Interviewer: What surface of the target does this antibody Fv cover?

Designer: A mostly helical, lysine-rich face of a transcriptional repressor PaaX-like C-terminal domain-containing protein from Candidatus Shapirobacteria. Structures and all gains, losses or ties in binding are computed rather than measured.

Interviewer: The target sequence is: MRQEKFADEERLNDSILISSLGKDGTIGNQDLSDLLVNVYKLTDLNEKYKNYILTVKENKSTKEQLIFHYLNILGNDPQLPFPLLPEWWLGNTAFKHFYKISH

The starting design, numbered sequentially along each chain, is: VH: QVQLQESGGDLVKPGGSLRLSCAASGFTSSSHIDNWVRQAPGKGLEWLSSINRDGNNINYADSVKGRFTISRDNAKNSLYLQMNSLRAEDTAVYYCAREELTSSSGFGLDYWGQGTLVTVSS VL: QSALTQPPSASGSPGQSVTISCTGTSSDVEGFGFVSWYQQHPGKAPKLMIYEHSKRPSGVPDRFSGSKSGNTASLTVSGLQAEDEADYFCSSDTYDFTYVFGGGTKLTVL

Structure prediction before any mutation:
């Protein structure tokens, strides 16, 4: 449980956005994106999406196993808006595979 | 230590058939996708087909779909490309290439063979 | 059909840096999948130089670097050496488990 360490992670995100709007261009989209990568550990989350895509390509798992795999990753994803995500983000690619498997 | 080696390239008339082989050696038992890629003389690389280790994820480029069939024999560590209805534009060096699917690799063709020449000419 | 556009040639003097671009034609903001770069000397098989946009396989010098911004991937060769004269191909995997290659760039060392 990370509540006491990041109890205000959602509120920190809102504070960063409000601060950016209140500042005279001090934080650009790239600077904010770099900060959010560290705050939300997006590199680690992105590796989980990469491993999901690898598991799909391997095609050894059942449909149910692939669905559970994706949903387990998604459950820990803050689901930041596109402008806040880094250019290397794999979540969209992973979602397209999940959508194809689920439907 | 690891090696991919193509064989079976030959001179064939248009409309003919040819089967290429690719022997893999020195690889550890790992998850991978094997690929065929060709290169016409003086031209760039063209991806043709892929097959995963279990043979249940097979894909083809539109240019060869319906004419070429990829297959594998895991007991022999071998990859095959059956080429039918050959055309002059199929003249190329044919490479096999392996994508290893690990957390420290993947999404790139890590290993390549030396290539085998297929010439389609009347 | 290729969806990846590369300049047909690039050149530089020894010790300089050269950047080769690779641009997707997709209208999707996601662009292409994972970008890789291959070096090919005449008569030789291609060699993987960069995978996952910017990662180097073991044994590839760090003077080879890759990046991606939007629909454009770039390979930068710094500290250019004579042996870097070769053809360079970008590639991307697609959502349908296929690969596409760029048309290739001939790098000349002057």
């Amino acid at each position: 449980m990370r509540q006491e360490k990041f109890a205000d992670e959602e509120r920190l995100n809102d504070s960063i956005l409000i601060s950016s709007l209140g500042k005279d261009g001090t934080i650009g989209n790239q600077d904010l994106s770099d900060l959010l990568v560290n705050v939300y550990k997006l590199t680690d989350l992105n590796e989980k999406y990469k491993n999901y895509i690898l598991t799909v390509k391997e095609n050894k798992s059942t449909k149910e196993q692939l669905i559970f795999h994706y949903l387990n990753i998604l459950g820990n994803d803050p689901q930041l808006p596109f402008p806040l995500l880094p250019e290397w983000w794999l979540g969209n690619t992973a979602f397209k595979h999940f959508y194809k498997i689920s439907h | 230590q690891v090696q991919l080696q193509e064989s079976g390239g030959d001179l064939v008339k248009p409309g003919g058939s040819l089967r290429l082989s690719c022997a893999a050696s020195g690889f550890t038992s790992s998850s991978h996708i094997d690929n065929w890629v060709r290169q016409a003389p003086g031209k760039g690389l063209e991806w043709l087909s892929s097959i995963n280790r279990d043979g249940n994820n097979i894909n083809y480029a539109d240019s060869v779909k319906g004419r070429f069939t990829i297959s594998r024999d895991n007991a022999k560590n071998s990859l095959y490309l059956q080429m039918n209805s050959l055309r002059a534009e199929d003249t190329a060096v044919y490479y096999c290439a392996r994508e290893e699917l690990t957390s420290s690799s993947g999404f790139g063709l890590d290993y390549w063979g030396q290539g085998t020449l297929v010439t389609v000419s009347s | 059909q290729s969806a990846l556009t590369q300049p047909p040639s690039a050149s530089g003097s020894p010790g300089q840096s050269v950047t080769i671009s690779c641009t997707g034609t997709s209208s999707d903001v996601e662009g292409f999948g994972f970008v890789s770069w291959y070096q090919q000397h005449p008569g030789k098989a291609p060699k993987l130089m960069i995978y996952e946009h910017s990662k180097r396989p073991s044994g590839v010098p760090d003077r080879f670097s890759g990046s991606k911004s939007g629909n454009t991937a770039s390979l930068t060769v710094s500290g250019l050496q004579a042996e870097d004269e070769a053809d360079y191909f970008c590639s991307s995997d697609t959502y349908d488990f296929t690969y596409v290659f760029g048309g290739g760039t001939k790098l000349t060392v002057l």

One candidate combines heavy-chain S105I with light-chain Y95R and D96W. What do the original residues touch?

Designer: Ser105 hydrogen-bonds through its backbone to target Lys50, Tyr95 rests on target Lys96, and Asp96 grazes target Lys100. The predicted effect is strongly negative, with no reliable pose. Arginine may be unwelcome among lysines, but no mutation is isolated. The starting design remains the template, the best so far.

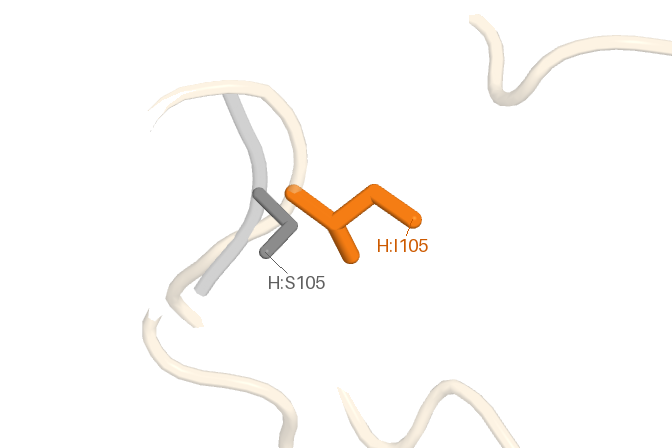
Heavy-chain S105I, with no target residue near enough to draw; close-ups show old side chains gray, new ones orange and target residues blue. Here and below, any dashes link polar atoms that lie close in one sampled model; some don't hold up in repeat predictions, and the text doesn't count them.

Interviewer: What about heavy-chain F107L, in CDR-H3?

Designer: Phe107 lies against target Lys50, Ile53, Leu54 and Lys57. The predicted effect is positive, making this the template. Leucine keeps only Lys50 and Leu54, while light-chain His53 gains target Trp88. Perhaps the smaller side chain lets the Fv settle differently.

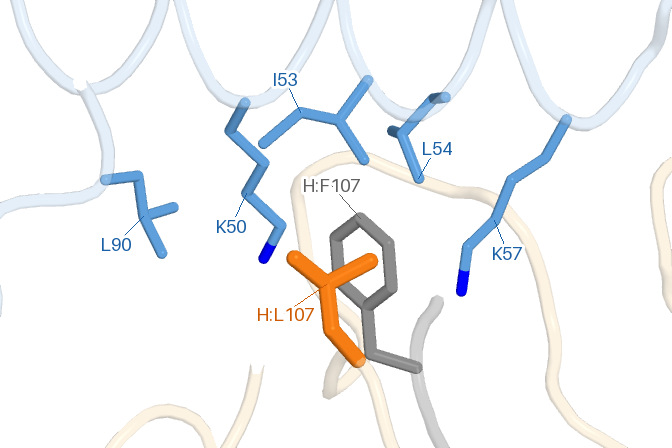
Heavy-chain F107L with target Lys50, Ile53, Leu54 and Lys57.

Interviewer: And light-chain G33I, in CDR-L1?

Designer: Gly33 brushes target Thr93. The predicted effect is neutral, so the template stays. Isoleucine packs against Thr93, and light-chain Gly70 gains a backbone hydrogen bond to target Glu87. However, CDR-H3 loses a contact with target Leu54 and two bonds to target Lys50, which may cancel the gains.

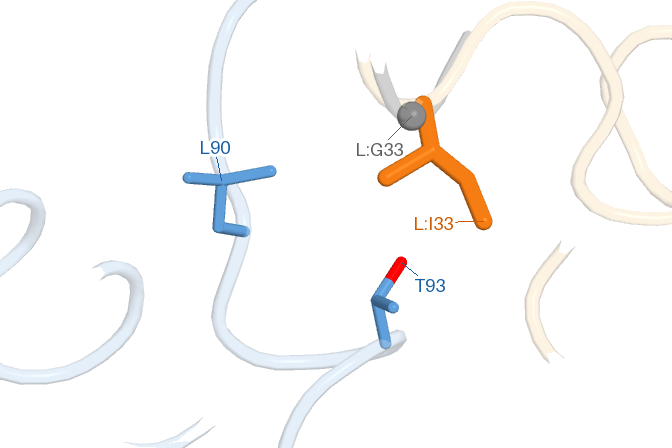
Light-chain G33I with target Leu90 and Thr93.

Interviewer: How do heavy-chain D54E and L107F fare together?

Designer: Asp54, in CDR-H2, just reaches target Lys60, and Leu107 contacts target Lys50 and Leu54. Predicted binding is about unchanged, and neither is kept. The longer glutamate forms a salt bridge with Lys60, and phenylalanine recovers target Ile53 and Lys57. Light-chain His53 loses target Trp88, possibly offsetting that.

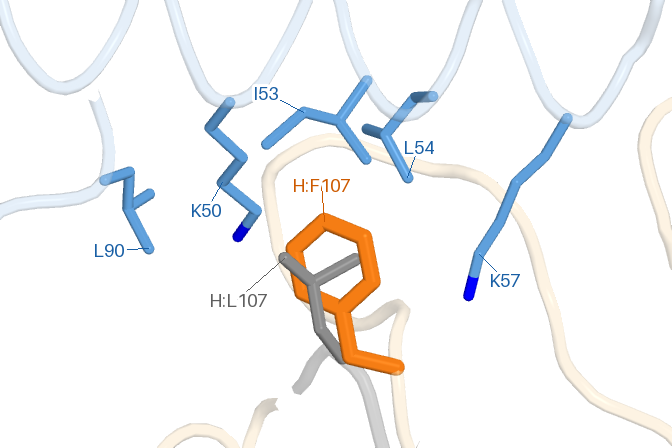
Heavy-chain L107F with target Lys50, Ile53, Leu54 and Lys57.

Interviewer: What happens with light-chain D28E and E52D?

Designer: Asp28 now only skims target Lys96, while Glu52, in CDR-L2, both packs and forms a salt bridge with target Lys50. Here the predicted effect is negative, and the template holds. Glu28 has no stable contact, and Asp52 keeps the bridge without the packing, although light-chain Tyr95 gains target Lys100. Side-chain length may matter as well as charge, but either mutation could be responsible.

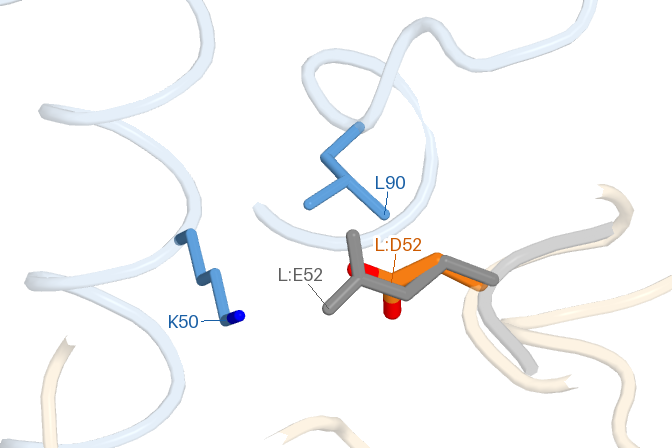
Light-chain E52D with target Lys50 and Leu90.

Interviewer: And light-chain S54G?

Designer: Ser54 faintly touches target Glu87 and Trp88. The predictions show no real change, so serine stays. Glycine makes no lasting contact, suggesting that this side chain contributes little.

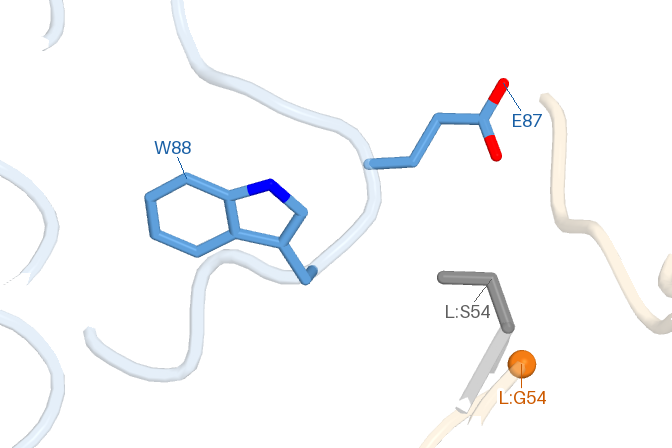
Light-chain S54G with target Glu87 and Trp88.

Interviewer: What about light-chain G31N?

Designer: Gly31 sits at the fringe of target Asn92 and Thr93. The predicted effect is neutral, leaving the template alone. Asparagine merely grazes target Lys96, apparently trading one marginal contact for another.

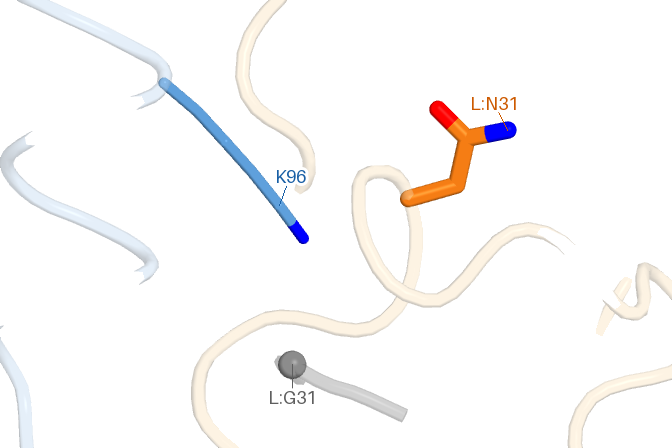
Light-chain G31N with target Lys96.

Interviewer: Consider heavy-chain N52D with light-chain D28I and H53D.

Designer: Asn52 hydrogen-bonds to the backbone of target Lys57 and Glu58, Asp28 skims target Lys96, and His53 leans on target Trp88. This candidate has a strongly negative predicted effect and is dropped. No dependable pose emerges. Unlike asparagine, charged aspartate cannot donate a side-chain hydrogen bond to a backbone carbonyl, a plausible cause, though the other mutations may contribute.

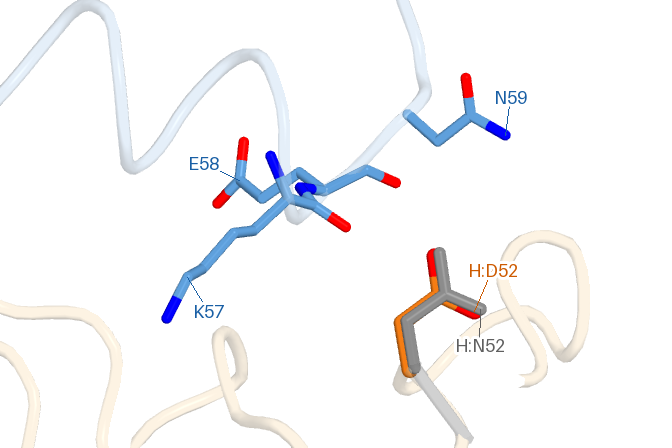
Heavy-chain N52D with target Lys57, Glu58 and Asn59.

Interviewer: How about heavy-chain S31R with light-chain G33I and Y95F?

Designer: Ser31, in CDR-H1, hydrogen-bonds and packs with target Glu58. Gly33 brushes target Thr93, and Tyr95, in CDR-L3, rests on target Lys96. The predicted effect is positive, and all three enter the template.

Arg31 forms a salt bridge with Glu58, Ile33 meets Thr93, and Phe95 spreads across target Lys96, His97 and Lys100. Light-chain Gly70 bonds to target Glu87, while CDR-H3 sheds some contacts and light-chain Glu52 nears the like-charged target Glu47. Since G33I alone is neutral, the charge pair or the ring's broader packing may explain the gain, but neither is isolated.

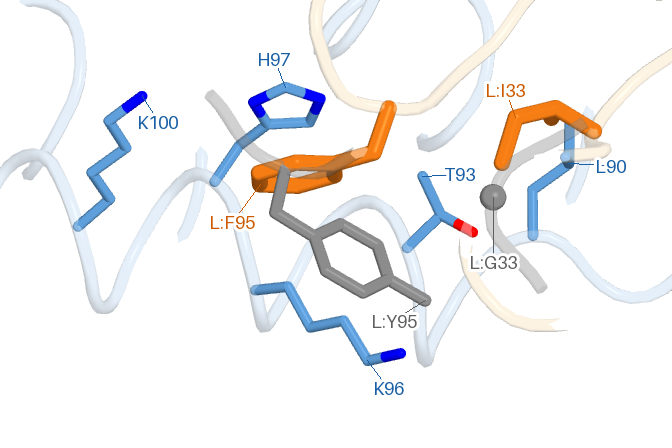
Light-chain Y95F and G33I with target Leu90, Thr93, Lys96, His97 and Lys100.

Interviewer: And heavy-chain D54E with L107F on this template?

Designer: Here Asp54 has a salt bridge with target Lys60, and Leu107 packs only against target Leu54. This time the predicted effect is positive, and both are carried forward. Glu54 packs against Lys60 without the bridge, while Phe107 covers target Lys50, Ile53 and Leu54. The ring may restore packing that leucine has lost in this setting. Because the same pair is neutral earlier, its value seems to depend on the surrounding residues.

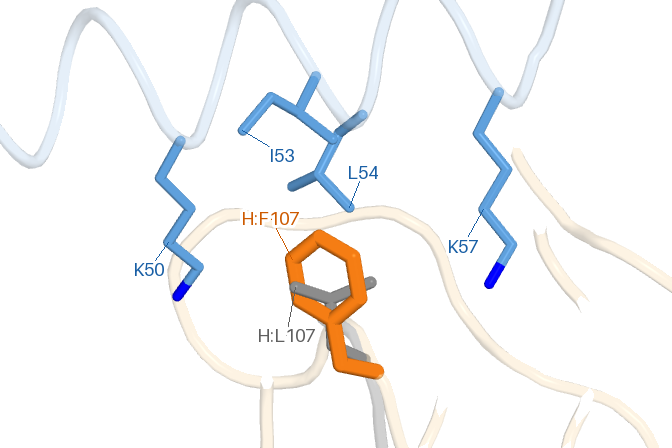
Heavy-chain L107F with target Lys50, Ile53, Leu54 and Lys57.

Interviewer: What do heavy-chain N56Y, S103Y and F107W do?

Designer: Asn56 makes several hydrogen bonds with target Asn59, the Ser103 backbone bonds to target Lys50, and Phe107 covers target Lys50, Ile53 and Leu54. The predicted effect is sharply negative, so the template stands. There is no trustworthy pose. Three larger aromatics may crowd the interface, and tyrosine probably cannot reproduce the asparagine's bonds.

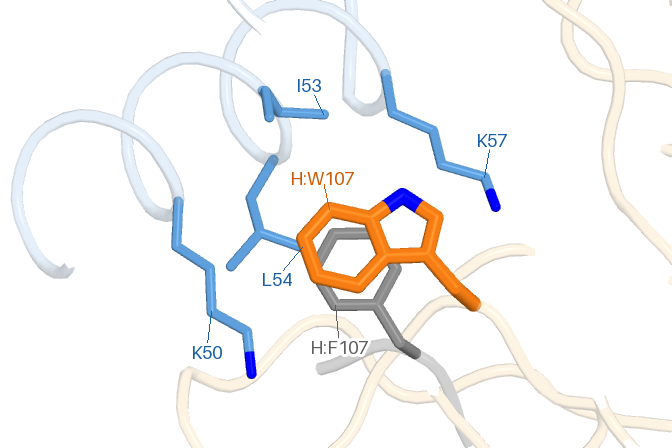
Heavy-chain F107W with target Lys50, Ile53, Leu54 and Lys57.

Interviewer: And heavy-chain I33M with light-chain F95H and F97R?

Designer: Ile33 rests on target Lys57, Phe95 on target Lys96 and His97, and Phe97 on target Val56, Lys57 and His97. The predicted effect is heavily negative, and none is kept. Met33 retains Lys57, but His95 swaps its packing for a backbone bond to target Lys100, and Arg97 scarcely reaches Val56 and His97. Heavy-chain Leu101 regains some packing, while light-chain Gly70 loses its bond. The likely cost is replacing two nonpolar rings with polar groups, one of them positively charged near lysines.

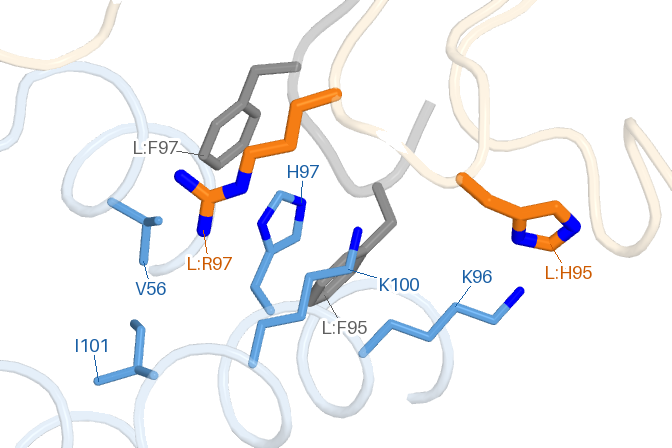
Light-chain F95H and F97R with target Val56, Lys96, His97 and Lys100.

Interviewer: What about light-chain D93E?

Designer: Asp93 has no stable target contact in this template. The predicted effect is neutral, and aspartate stays. Glutamate reaches target Lys57 for a salt bridge, heavy-chain Ser105 regains its bond to target Lys50, and light-chain Phe97 adds target Ile53. These contacts do not explain the tie.

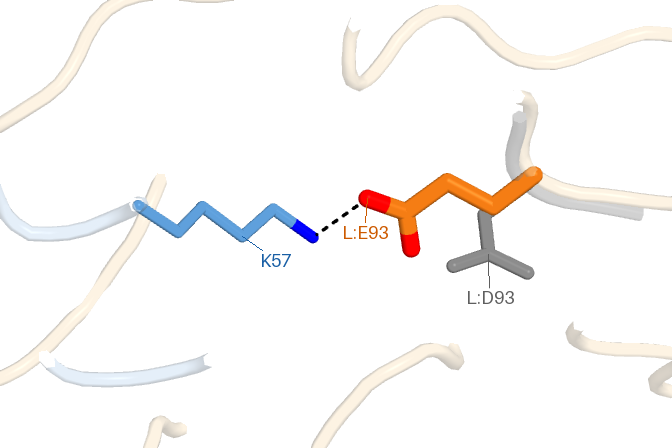
Light-chain D93E with target Lys57.

Interviewer: And heavy-chain E100D?

Designer: Glu100, in CDR-H3, makes no persistent contact with the target. Predicted binding stays about level, as does the template. Aspartate makes none either, which probably explains it.

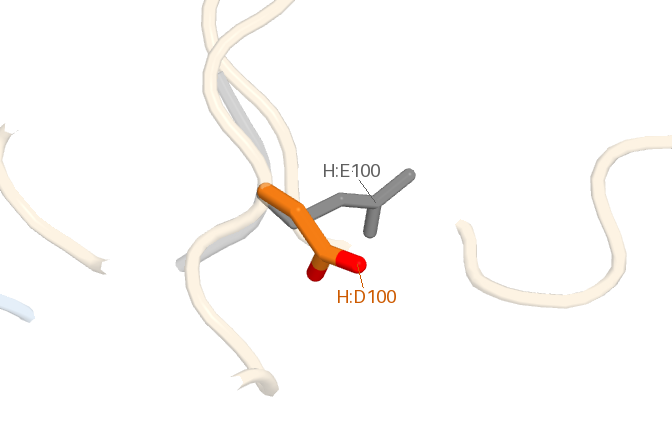
Heavy-chain E100D, with no target residue near enough to draw.

Interviewer: How does heavy-chain F107V fare?

Designer: Phe107 covers target Lys50, Ile53 and Leu54. The predicted effect is neutral, and phenylalanine remains. Valine only grazes Leu54, while light-chain Val29 gains target Lys96. That may compensate, and the ring appears dispensable.

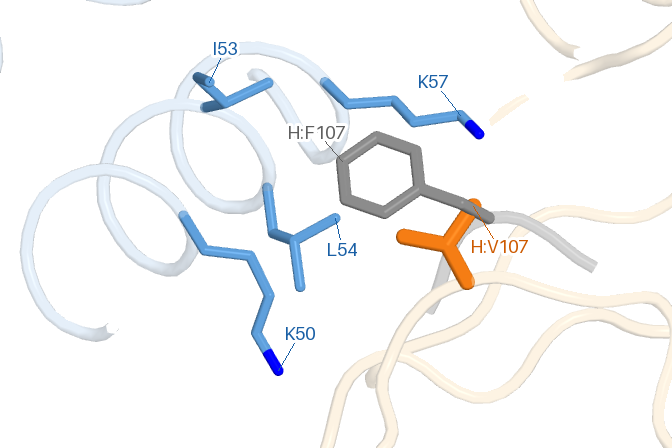
Heavy-chain F107V with target Lys50, Ile53, Leu54 and Lys57.

Interviewer: Which design is best overall?

Designer: The one carrying heavy-chain S31R and D54E and light-chain G33I and Y95F, with heavy-chain Phe107 restored. Its predicted binding is far better than the starting design's, and its modelled interface is moderately confident.

Its sequence is: VH: QVQLQESGGDLVKPGGSLRLSCAASGFTSSRHIDNWVRQAPGKGLEWLSSINREGNNINYADSVKGRFTISRDNAKNSLYLQMNSLRAEDTAVYYCAREELTSSSGFGLDYWGQGTLVTVSS VL: QSALTQPPSASGSPGQSVTISCTGTSSDVEGFIFVSWYQQHPGKAPKLMIYEHSKRPSGVPDRFSGSKSGNTASLTVSGLQAEDEADYFCSSDTFDFTYVFGGGTKLTVL

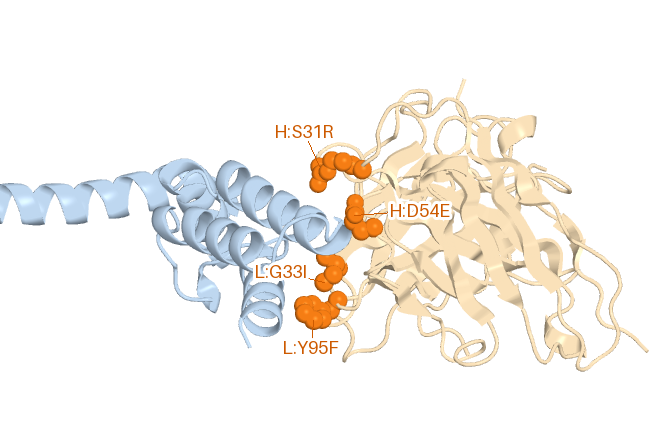
The final complex, with the target pale blue, the binder pale orange and side chains that differ from the start as orange spheres.

Interviewer: So what does this target want from a binder?

Designer: The predictions favor acidic partners for its lysines: light-chain Glu52 for Lys50, heavy-chain Glu99 for Lys57 and light-chain Glu30 for Lys96. Target Glu58 suits heavy-chain Arg31. Heavy-chain Asn52, Asn56 and Asn57 supply neutral hydrogen-bonding groups along target Lys57 to Asn59.

They also favor nonpolar rings at light-chain 95 and 97, over target Val56, Lys96 and His97. Heavy-chain 107, beside target Leu54, accepts phenylalanine, leucine or valine, with the preference depending on context.

They discourage polar or positive replacements for the light-chain rings, acid or bulk in place of the asparagines, and shortening light-chain Glu52, though each warning comes from combined mutations. An extra contact alone does not ensure better predicted binding.